# Mutating a minibinder against Arabidopsis metalloendoproteinase 5-MMP

The starting design was a 78-residue helical minibinder modelled against metalloendoproteinase 5-MMP from Arabidopsis thaliana.

Target sequence: YSFFPGKPRWPKRKRDLTYAFAPQNNLTDEVKRVFSRAFTRWAEVTPLNFTRSESILRADIVIGFFSGEHGDGEPFDGAMGTLAHASSPPTGMLHLDGDEDWLISNGEISRRILPVTTVVDLESVAVHEIGHLLGLGHSSVEDAIMFPAISGGDRKVELAKDDIEGIQHLYGGNPNGDGGGSKPSRESQSTGGDS

Starting binder: QDELPRDTPPDHLGLLRKNPELRAMFLRNRRRYEAGKVTLDQLREIAKEYMDSDKPLFGFFVMMLIKILEKKEAERNQ

The two are predicted to dock like this:
């Protein structure tokens, strides 16, 4: 895993982050559910919580789909930078190309016969871009979400160990996921510095 | 061959460079804020007006400006 220069991150005291969509008339509940799932994947391994807000003006994270403004108007050439643009923390701005042929899965999709190379899986891009919004750079680990490449028709939405280690380096683990009661931690001196 | 421009300082500056009207609006509002002629809440009202118009992308960039300025204010107050 890697980080942006200076290791920018959301302040640790700010555990509840809100996100809102730019008010585009064509965002369906399926799109919103894709992002809800993508945020949940990161929340499960951190102390962070993500709540959808309808207040664009006050949200920590703003997600916009915009047509004709993202790039040079050329067809998708495989470069992720023409699909989406995420700011580092704490700016919280994510911009996706509204003209892209997004594949949107809702878990009950009947298969359509489409050329696989002409569509991009929205959830895969969302999970990756949220990693950037939280402060992760690219990974050299091929199975990692933060690996810099995705092909048309590919779906990669599960966090690898590398992604989990990287995000927990920034924020720590999910305290609700530890299953720990109020048992006191074993008190010990630091490893004592003999090494 | 899917490259991601992730290791460069990523903000939306590339879009500002390619869109002179958007850039002019962004820089004008930054100067007005720095001169004390608008507040952050007034910039939020400007963003709302753009979001409700035929130029919602301009509203998105006013929100980005607000977040940049909020960060700068937070750093000053420490």
């Amino acid at each position: 895993y890697s980080f942006f220069p200076g290791k920018p991150r959301w302040p640790k005291r700010k555990r509840d982050l809100t996100y809102a969509f730019a008010p585009q008339n064509n965002l369906t509940d399926e799109v919103k559910r894709v992002f809800s799932r993508a945020f949940t994947r990161w929340a499960e391994v951190t102390p962070l919580n993500f709540t959808r807000s309808e207040s664009i003006l006050r949200a920590d994270i703003v997600i916009g789909f915009f047509s004709g403004e993202h790039g040079d108007g050329e067809p998708f050439d495989g470069a992720m930078g023409t699909l989406a643009h995420a700011s580092s923390p704490p700016t919280g701005m994510l911009h996706l190309d509204g003209d892209e042929d997004w594949l949107i899965s809702n878990g009950e999709i009947s298969r359509r016969i489409l050329p696989v190379t002409t569509v991009v899986d929205l959830e895969s891009v969302a999970v990756h871009e949220i990693g950037h919004l939280l402060g992760l750079g690219h990974s050299s680990v091929e199975d990692a979400i933060m690996f810099p490449a995705i092909s048309g028709g590919d779906r990669k939405v599960e966090l690898a160990k590398d992604d989990i280690e990287g995000i927990q380096h920034l924020y720590g683990g999910n305290p609700n996921g530890d299953g720990g009661g109020s048992k006191p931690s074993r008190e010990s001196q630091s490893t004592g510095g003999d090494s | 061959q899917d490259e991601l421009p992730r290791d460069t300082p990523p903000d939306h500056l590339g879009l500002l460079r390619k869109n002179p009207e958007l850039r002019a609006m962004f820089l004008r509002n930054r100067r007005r804020y720095e001169a004390g002629k608008v507040t952050l809440d007034q910039l939020r009202e400007i963003a709302k007006e753009y979001m409700d118009s035929d130029k919602p992308l301009f509203g998105f960039f006013v929100m980005m400006l607000i977040k940049i300025l909020e960060k700068k204010e937070a750093e000053r107050n420490q």

The binder's helix 4 lay across the target's strands, with Phe60 resting on target Val62, Phe66, Met93, Leu94 and His95. Helix 1 met the strand carrying target His85, and helix 3 met the loop around target Leu57.

All structures and binding effects described here were computed, not measured. Each round was compared with the baseline, the best design up to that point.

## Round 1: R44W

R44W likely made a poorer binder than the baseline, by prediction, and was dropped. In binder helix 3, Arg44 had touched target Leu57 and hydrogen-bonded to its backbone. Tryptophan lay against target Ile56 and Leu57 and removed a like-charge pairing with target Arg58, but the hydrogen bond vanished and the pose shifted. The bulky ring may have unseated helix 4, which lost some contacts.

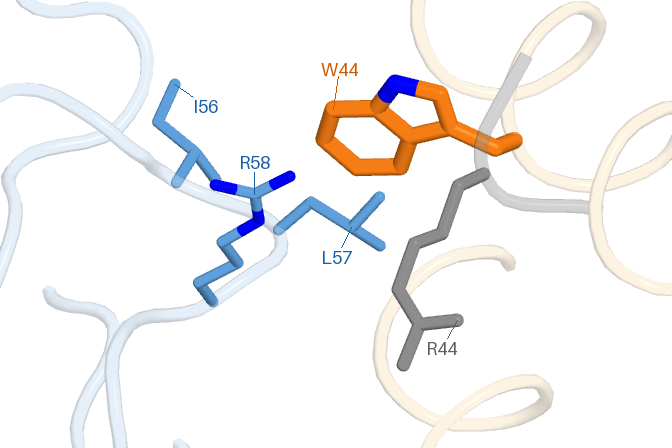
R44W beside target Ile56, Leu57 and Arg58, with the old side chain gray, the new one orange and target residues blue. Each close-up shows one of several predicted models, with close polar atoms joined by dashes; the text counts only contacts that most of the models share.

## Round 2: L4Q

L4Q was expected to leave binding about unchanged and was not kept. In the binder's opening loop, leucine had grazed target Ala149, and glutamine only grazed target Pro148 in a shifted pose. Neither side chain seemed engaged enough to matter.

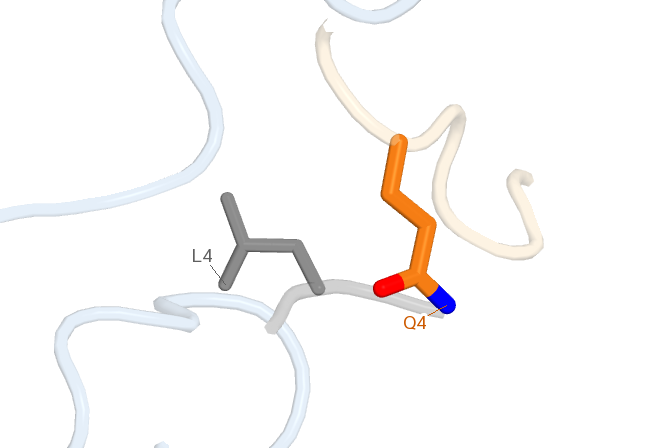
L4Q, with the old binder laid onto the new pose and no target residue close enough to draw.

## Round 3: R6Y

For R6Y, the predicted effect on binding was neutral. Arginine in the binder's opening loop had no steady partner, whereas tyrosine nestled against target Val125, His128 and Pro148 through Ile150 as the pose moved. The extra contacts brought no evident benefit, and the baseline stood.

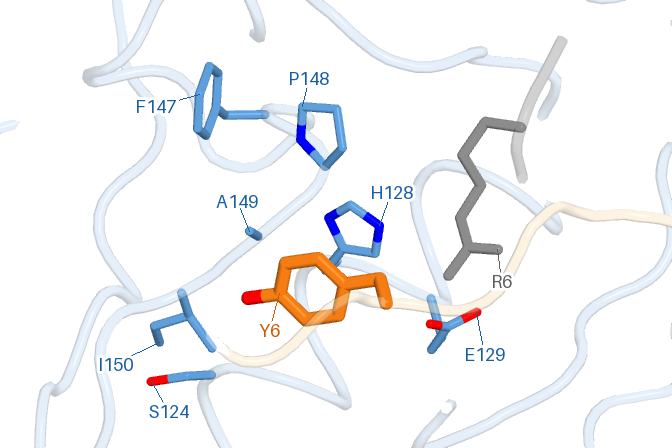
R6Y near target His128, Pro148, Ala149 and Ile150, with the old binder laid onto the new pose.

## Round 4: D11Q/G14P/R44K/K71H

D11Q/G14P/R44K/K71H gave a better predicted binder and became the baseline. In binder helix 1, Asp11 had only brushed target His85. Gln11 hydrogen-bonded to it through the binder backbone and leaned on target Ala86 and Ser87. The pose shifted, and binder His12 gained hydrogen bonds to target His95 and the Met93 backbone.

Binder position 14 still lacked a steady contact, Lys44 stayed on target Leu57 without arginine's hydrogen bond, and binder His71 replaced lysine against target Pro90. Closer seating of helix 1 was a plausible cause, but no single mutation could be credited.

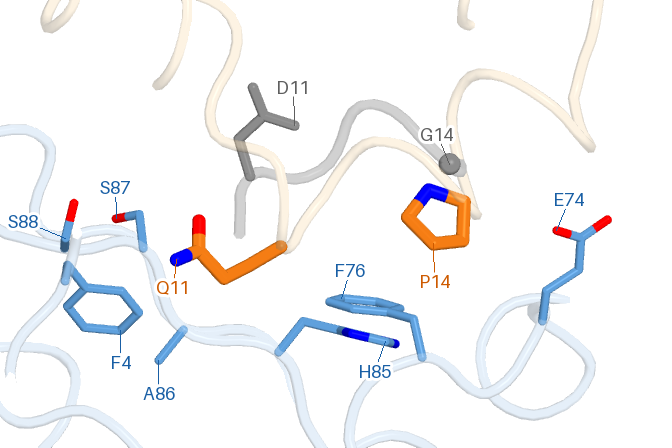
D11Q and G14P, with target residues including His85, Ala86 and Ser87.

## Round 5: P10W/K44I/M51R/K67L

P10W/K44I/M51R/K67L was expected to weaken binding greatly and was rejected. Binder Pro10 had lacked a steady partner, but Lys44 had touched target Leu57, and binder Met51 had touched target Ala22 and Ile56. Binder Lys67 had hydrogen-bonded to the backbone of target Ala59 and Asp60, which a leucine side chain cannot do. The variant could not be placed reliably, so the cause remained unresolved.

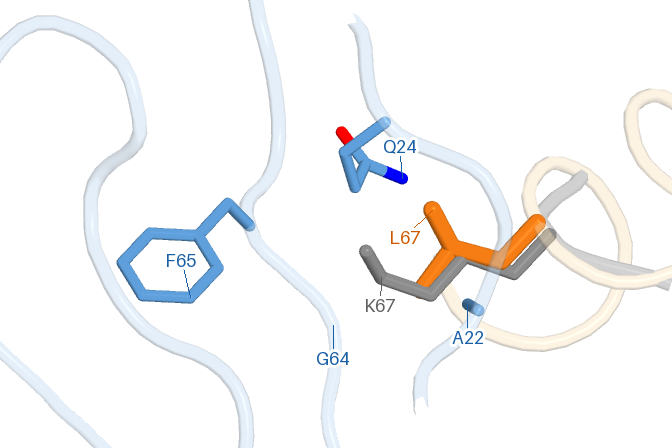
K67L with target Ala22, Gln24, Gly64 and Phe65, the old binder laid onto the new pose.

## Round 6: P5D/K48L/M63I

The computed verdict on P5D/K48L/M63I was slightly favorable, and all three were carried forward. In binder helix 3, Leu48 reached target Leu57, where lysine had made no lasting contact. In helix 4, Ile63 kept methionine's contact with target Leu57 and added target Ile56 and Met93. Binder position 5 remained unengaged. Fuller cover of this hydrophobic patch may have explained the group's small gain.

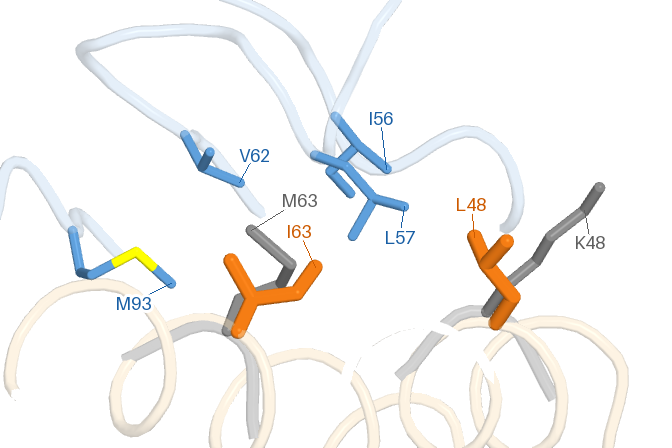
M63I and K48L with target Ile56, Leu57, Val62 and Met93.

## Round 7: T8I

T8I was modelled as a poorer binder than the baseline and was discarded. Neither residue at this binder loop position held a target contact. However, binder Gln11 lost its hydrogen bond to target His85, and binder His12 let go of target Met93, suggesting an indirect disturbance of helix 1.

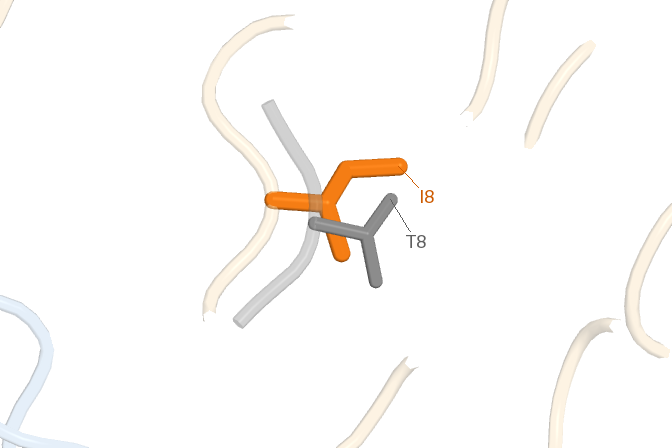
T8I, with no target residue near enough to show.

## Round 8: L15V

L15V was expected to strengthen binding slightly and joined the baseline. In binder helix 1, leucine had rested on target Glu69 and His70, while valine sat against the target's strand residues His85 and His95. The shorter hydrophobic side chain perhaps fitted these rings more snugly.

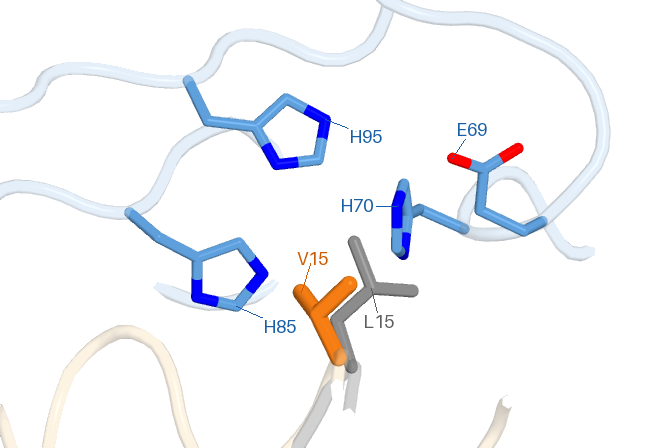
L15V among target Glu69, His70, His85 and His95.

## Round 9: K67R

K67R was judged neutral for predicted binding, so lysine stayed. From binder helix 4, arginine preserved the hydrogen bonds to the backbone of target Ala59 and Asp60 and added one to that of target Thr91. Either long, positive donor appeared to suit these loop carbonyls.

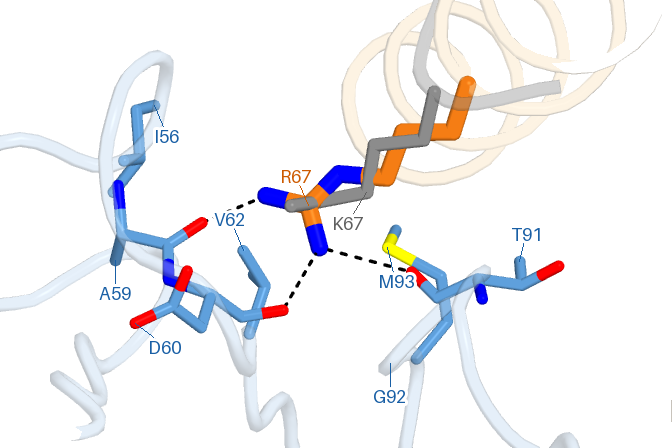
K67R with target Ala59, Asp60, Thr91 and Met93.

## Round 10: H12Y

H12Y was predicted to be on par with the baseline and was not adopted. In binder helix 1, tyrosine retained histidine's packing against target His85, Ser87 and Met93, reached target His95 and rearranged the hydrogen bonds to the target backbone. Losses elsewhere, including helix 3 contacts with target Ile56, may have offset the additions.

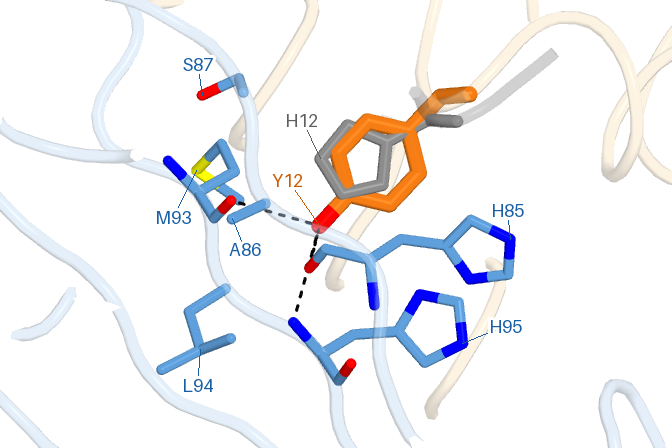
H12Y with target His85, Ser87, Met93 and His95.

## Round 11: Q11D/H12E/N29L

The expectation for Q11D/H12E/N29L was weaker binding, and the baseline held. Binder Gln11 and His12 had engaged target His85 through Ser87 and Met93, but their acidic replacements found no steady partner, and the pose moved. Binder position 29 was unengaged either way. Carboxylates cannot donate hydrogen bonds to backbone carbonyls, which may have contributed.

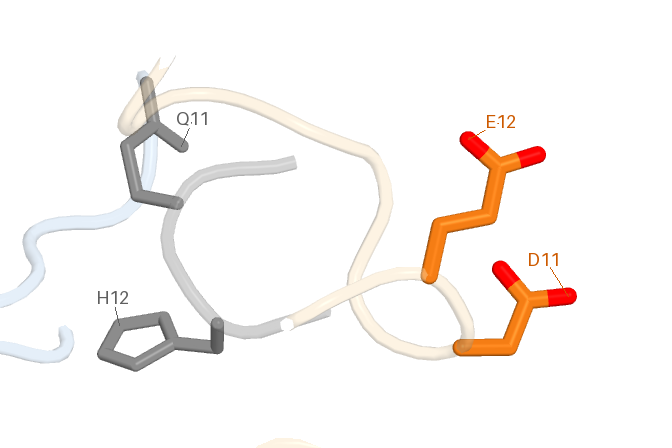
H12E and Q11D, with the old binder overlaid on the new pose and no target residue within drawing range.

## Round 12: V15N

The computed effect of V15N was unfavorable, so valine remained. Asparagine gave up valine's packing against target His85 and His95 and merely skimmed target Gly71. In the shifted pose, binder Gln11 also left target Ala86 and Ser87. A polar amide seemed a poor substitute for this nonpolar support of helix 1.

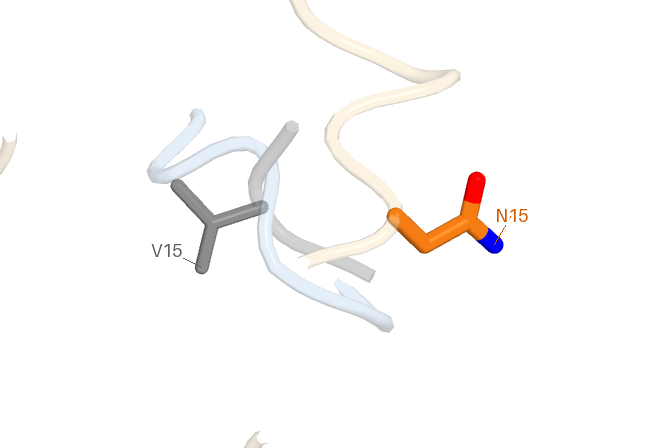
V15N, with the old binder overlaid on the new pose and no target residue close enough to appear.

## Round 13: K44R/P56G/H71F

K44R/P56G/H71F made a poorer predicted binder and was set aside. Binder positions 44 and 71 still touched target Leu57 and Pro90, respectively. Binder Pro56 had fitted against target Gln24 and Phe66, which glycine hardly reached. Losing the ring may have cost helix 4 packing and rigidity, although P56G was not tested alone.

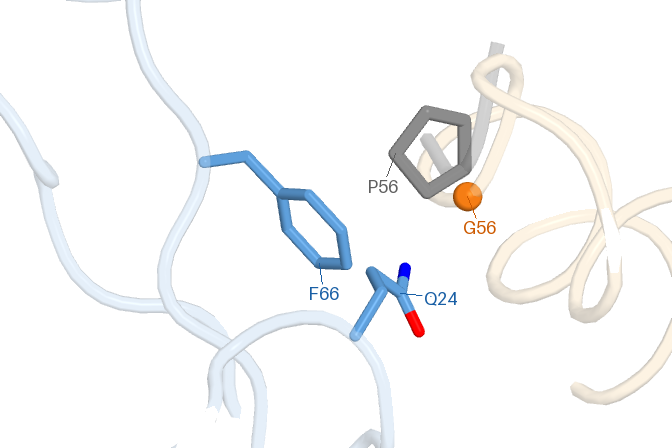
P56G beside target Gln24 and Phe66.

## Round 14: D5E/V15I/R17D/L57F

D5E/V15I/R17D/L57F was expected to leave binding much as it was and was not retained. Binder Ile15 added target His70 to valine's contacts. Binder Phe57 kept leucine's contact with target Phe66 and exchanged target Glu69 for His70 and His95. Binder positions 5 and 17 stayed unengaged. Helix 3 lost contacts with target Ile56, possibly cancelling any gain.

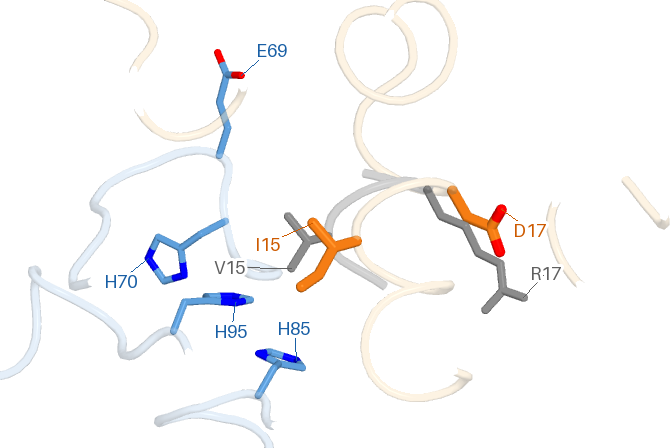
V15I and R17D, with target Glu69, His70, His85 and His95.

## Round 15: F61Y

The prediction for F61Y was favorable, and it entered the baseline. In binder helix 4, phenylalanine had made no steady target contact, while tyrosine hydrogen-bonded to target His95. Because only a hydroxyl was added, its pairing with the imidazole was a likely explanation. Neighboring binder Phe60 also gained contact with target Gly64.

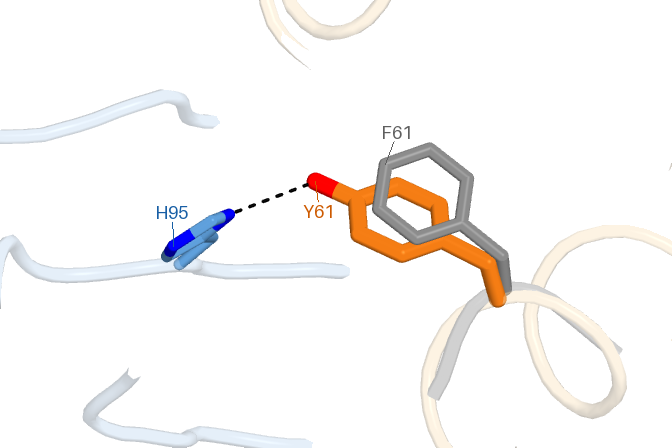
F61Y beside target His95.

## Round 16: Q11D/V15I/E21K/P56G

Q11D/V15I/E21K/P56G was modelled as binding less well than the baseline and was dropped. Binder Asp11 kept the backbone hydrogen bond to target His85 but lost target Ser87. Binder Gly56 traded proline's packing for a backbone hydrogen bond to target Gln24. Binder Ile15 matched valine's partners, and position 21 had none. Q11D and P56G had each appeared in an earlier unfavorable set, which was suggestive but isolated neither.

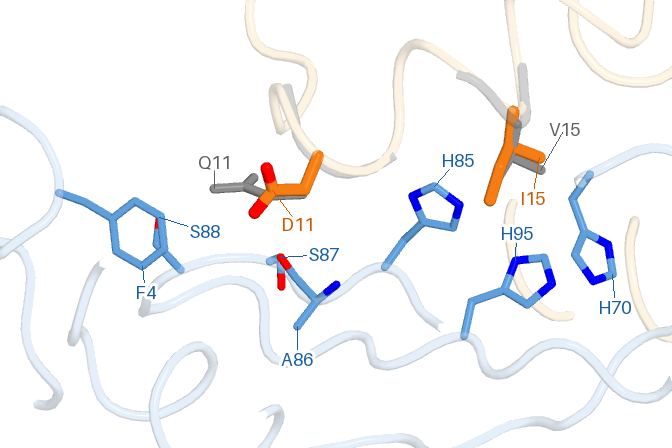
Q11D and V15I with target His85, Ala86, Ser87 and His95.

## Round 17: V15I/K18R/E49K/H71E

V15I/K18R/E49K/H71E was expected to weaken binding and was not kept. Binder Arg18 formed a salt bridge with target Glu74, where lysine had only brushed target His70, and binder Ile15 now reached that histidine. Binder Glu71 stayed on target Pro90, and binder position 49 remained unengaged. Elsewhere, binder Gln11, Met51 and Pro56 lost packing. The contacts did not single out a cause.

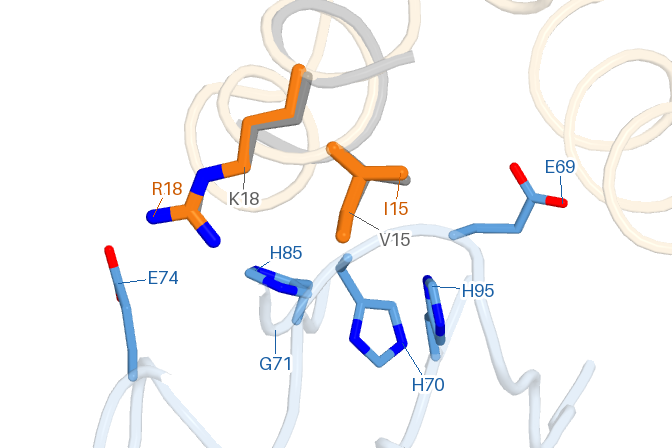
V15I and K18R with target His70, Glu74, His85 and His95.

## Round 18: F60L

The computed verdict on F60L was strongly unfavorable, and phenylalanine stayed. In binder helix 4, leucine still touched target Phe66, Met93 and His95 but no longer reached target Val62, Gly64 or Leu94. Binder Ile63 and Lys67 also lost target Met93. The broad aromatic ring apparently filled this surface in a way leucine could not.

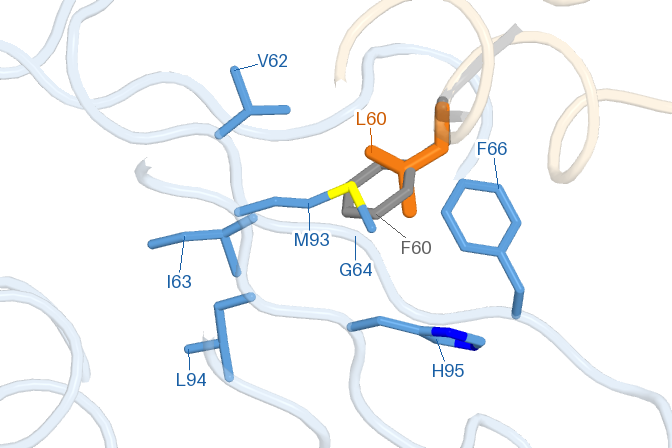
F60L with target Val62, Gly64, Phe66, Met93, Leu94 and His95.

## The final design

The best design was the round 15 variant, carrying P5D/D11Q/G14P/L15V/R44K/K48L/F61Y/M63I/K71H. It ranked far above the start in predicted binding, with a confidently modelled interface.

Final binder: QDELDRDTPPQHLPVLRKNPELRAMFLRNRRRYEAGKVTLDQLKEIALEYMDSDKPLFGFYVIMLIKILEHKEAERNQ

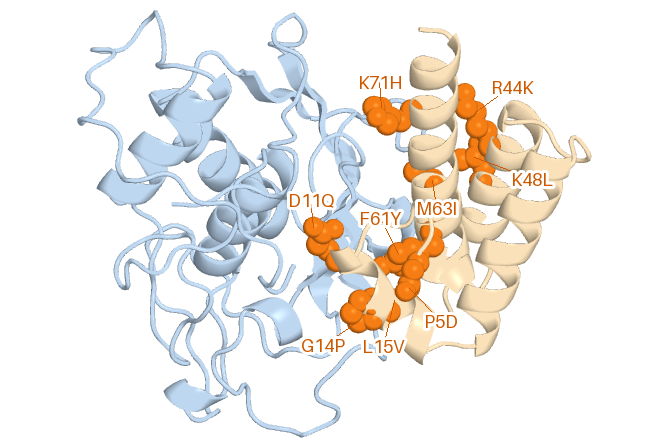
The final complex, with the target pale blue, the binder pale orange and side chains that differ from the start as orange spheres.

## What this target wants from a binder

The predictions favored a binder anchored by helix 4: phenylalanine at 60 across the target's strands, tyrosine at 61 bonding to target His95, and lysine or arginine at 67 reaching the backbone of target Ala59 and Asp60. In helix 1, they favored histidine or tyrosine at 12 and a compact, nonpolar valine at 15. Support for binder Gln11 and Pro56, and for hydrophobic Leu48 and Ile63 over target Ile56 and Leu57, came only from combined mutations.

The predictions argued against shrinking binder Phe60 to leucine, and against asparagine at binder position 15, tryptophan at 44 or isoleucine at 8. Less certainly, they disfavored acidic residues at 11 and 12, glycine at 56 and leucine at 67. Extra contacts from the opening loop brought no predicted gain, so the favored approach was to preserve and refine the fit against the target's strands and their adjoining loops.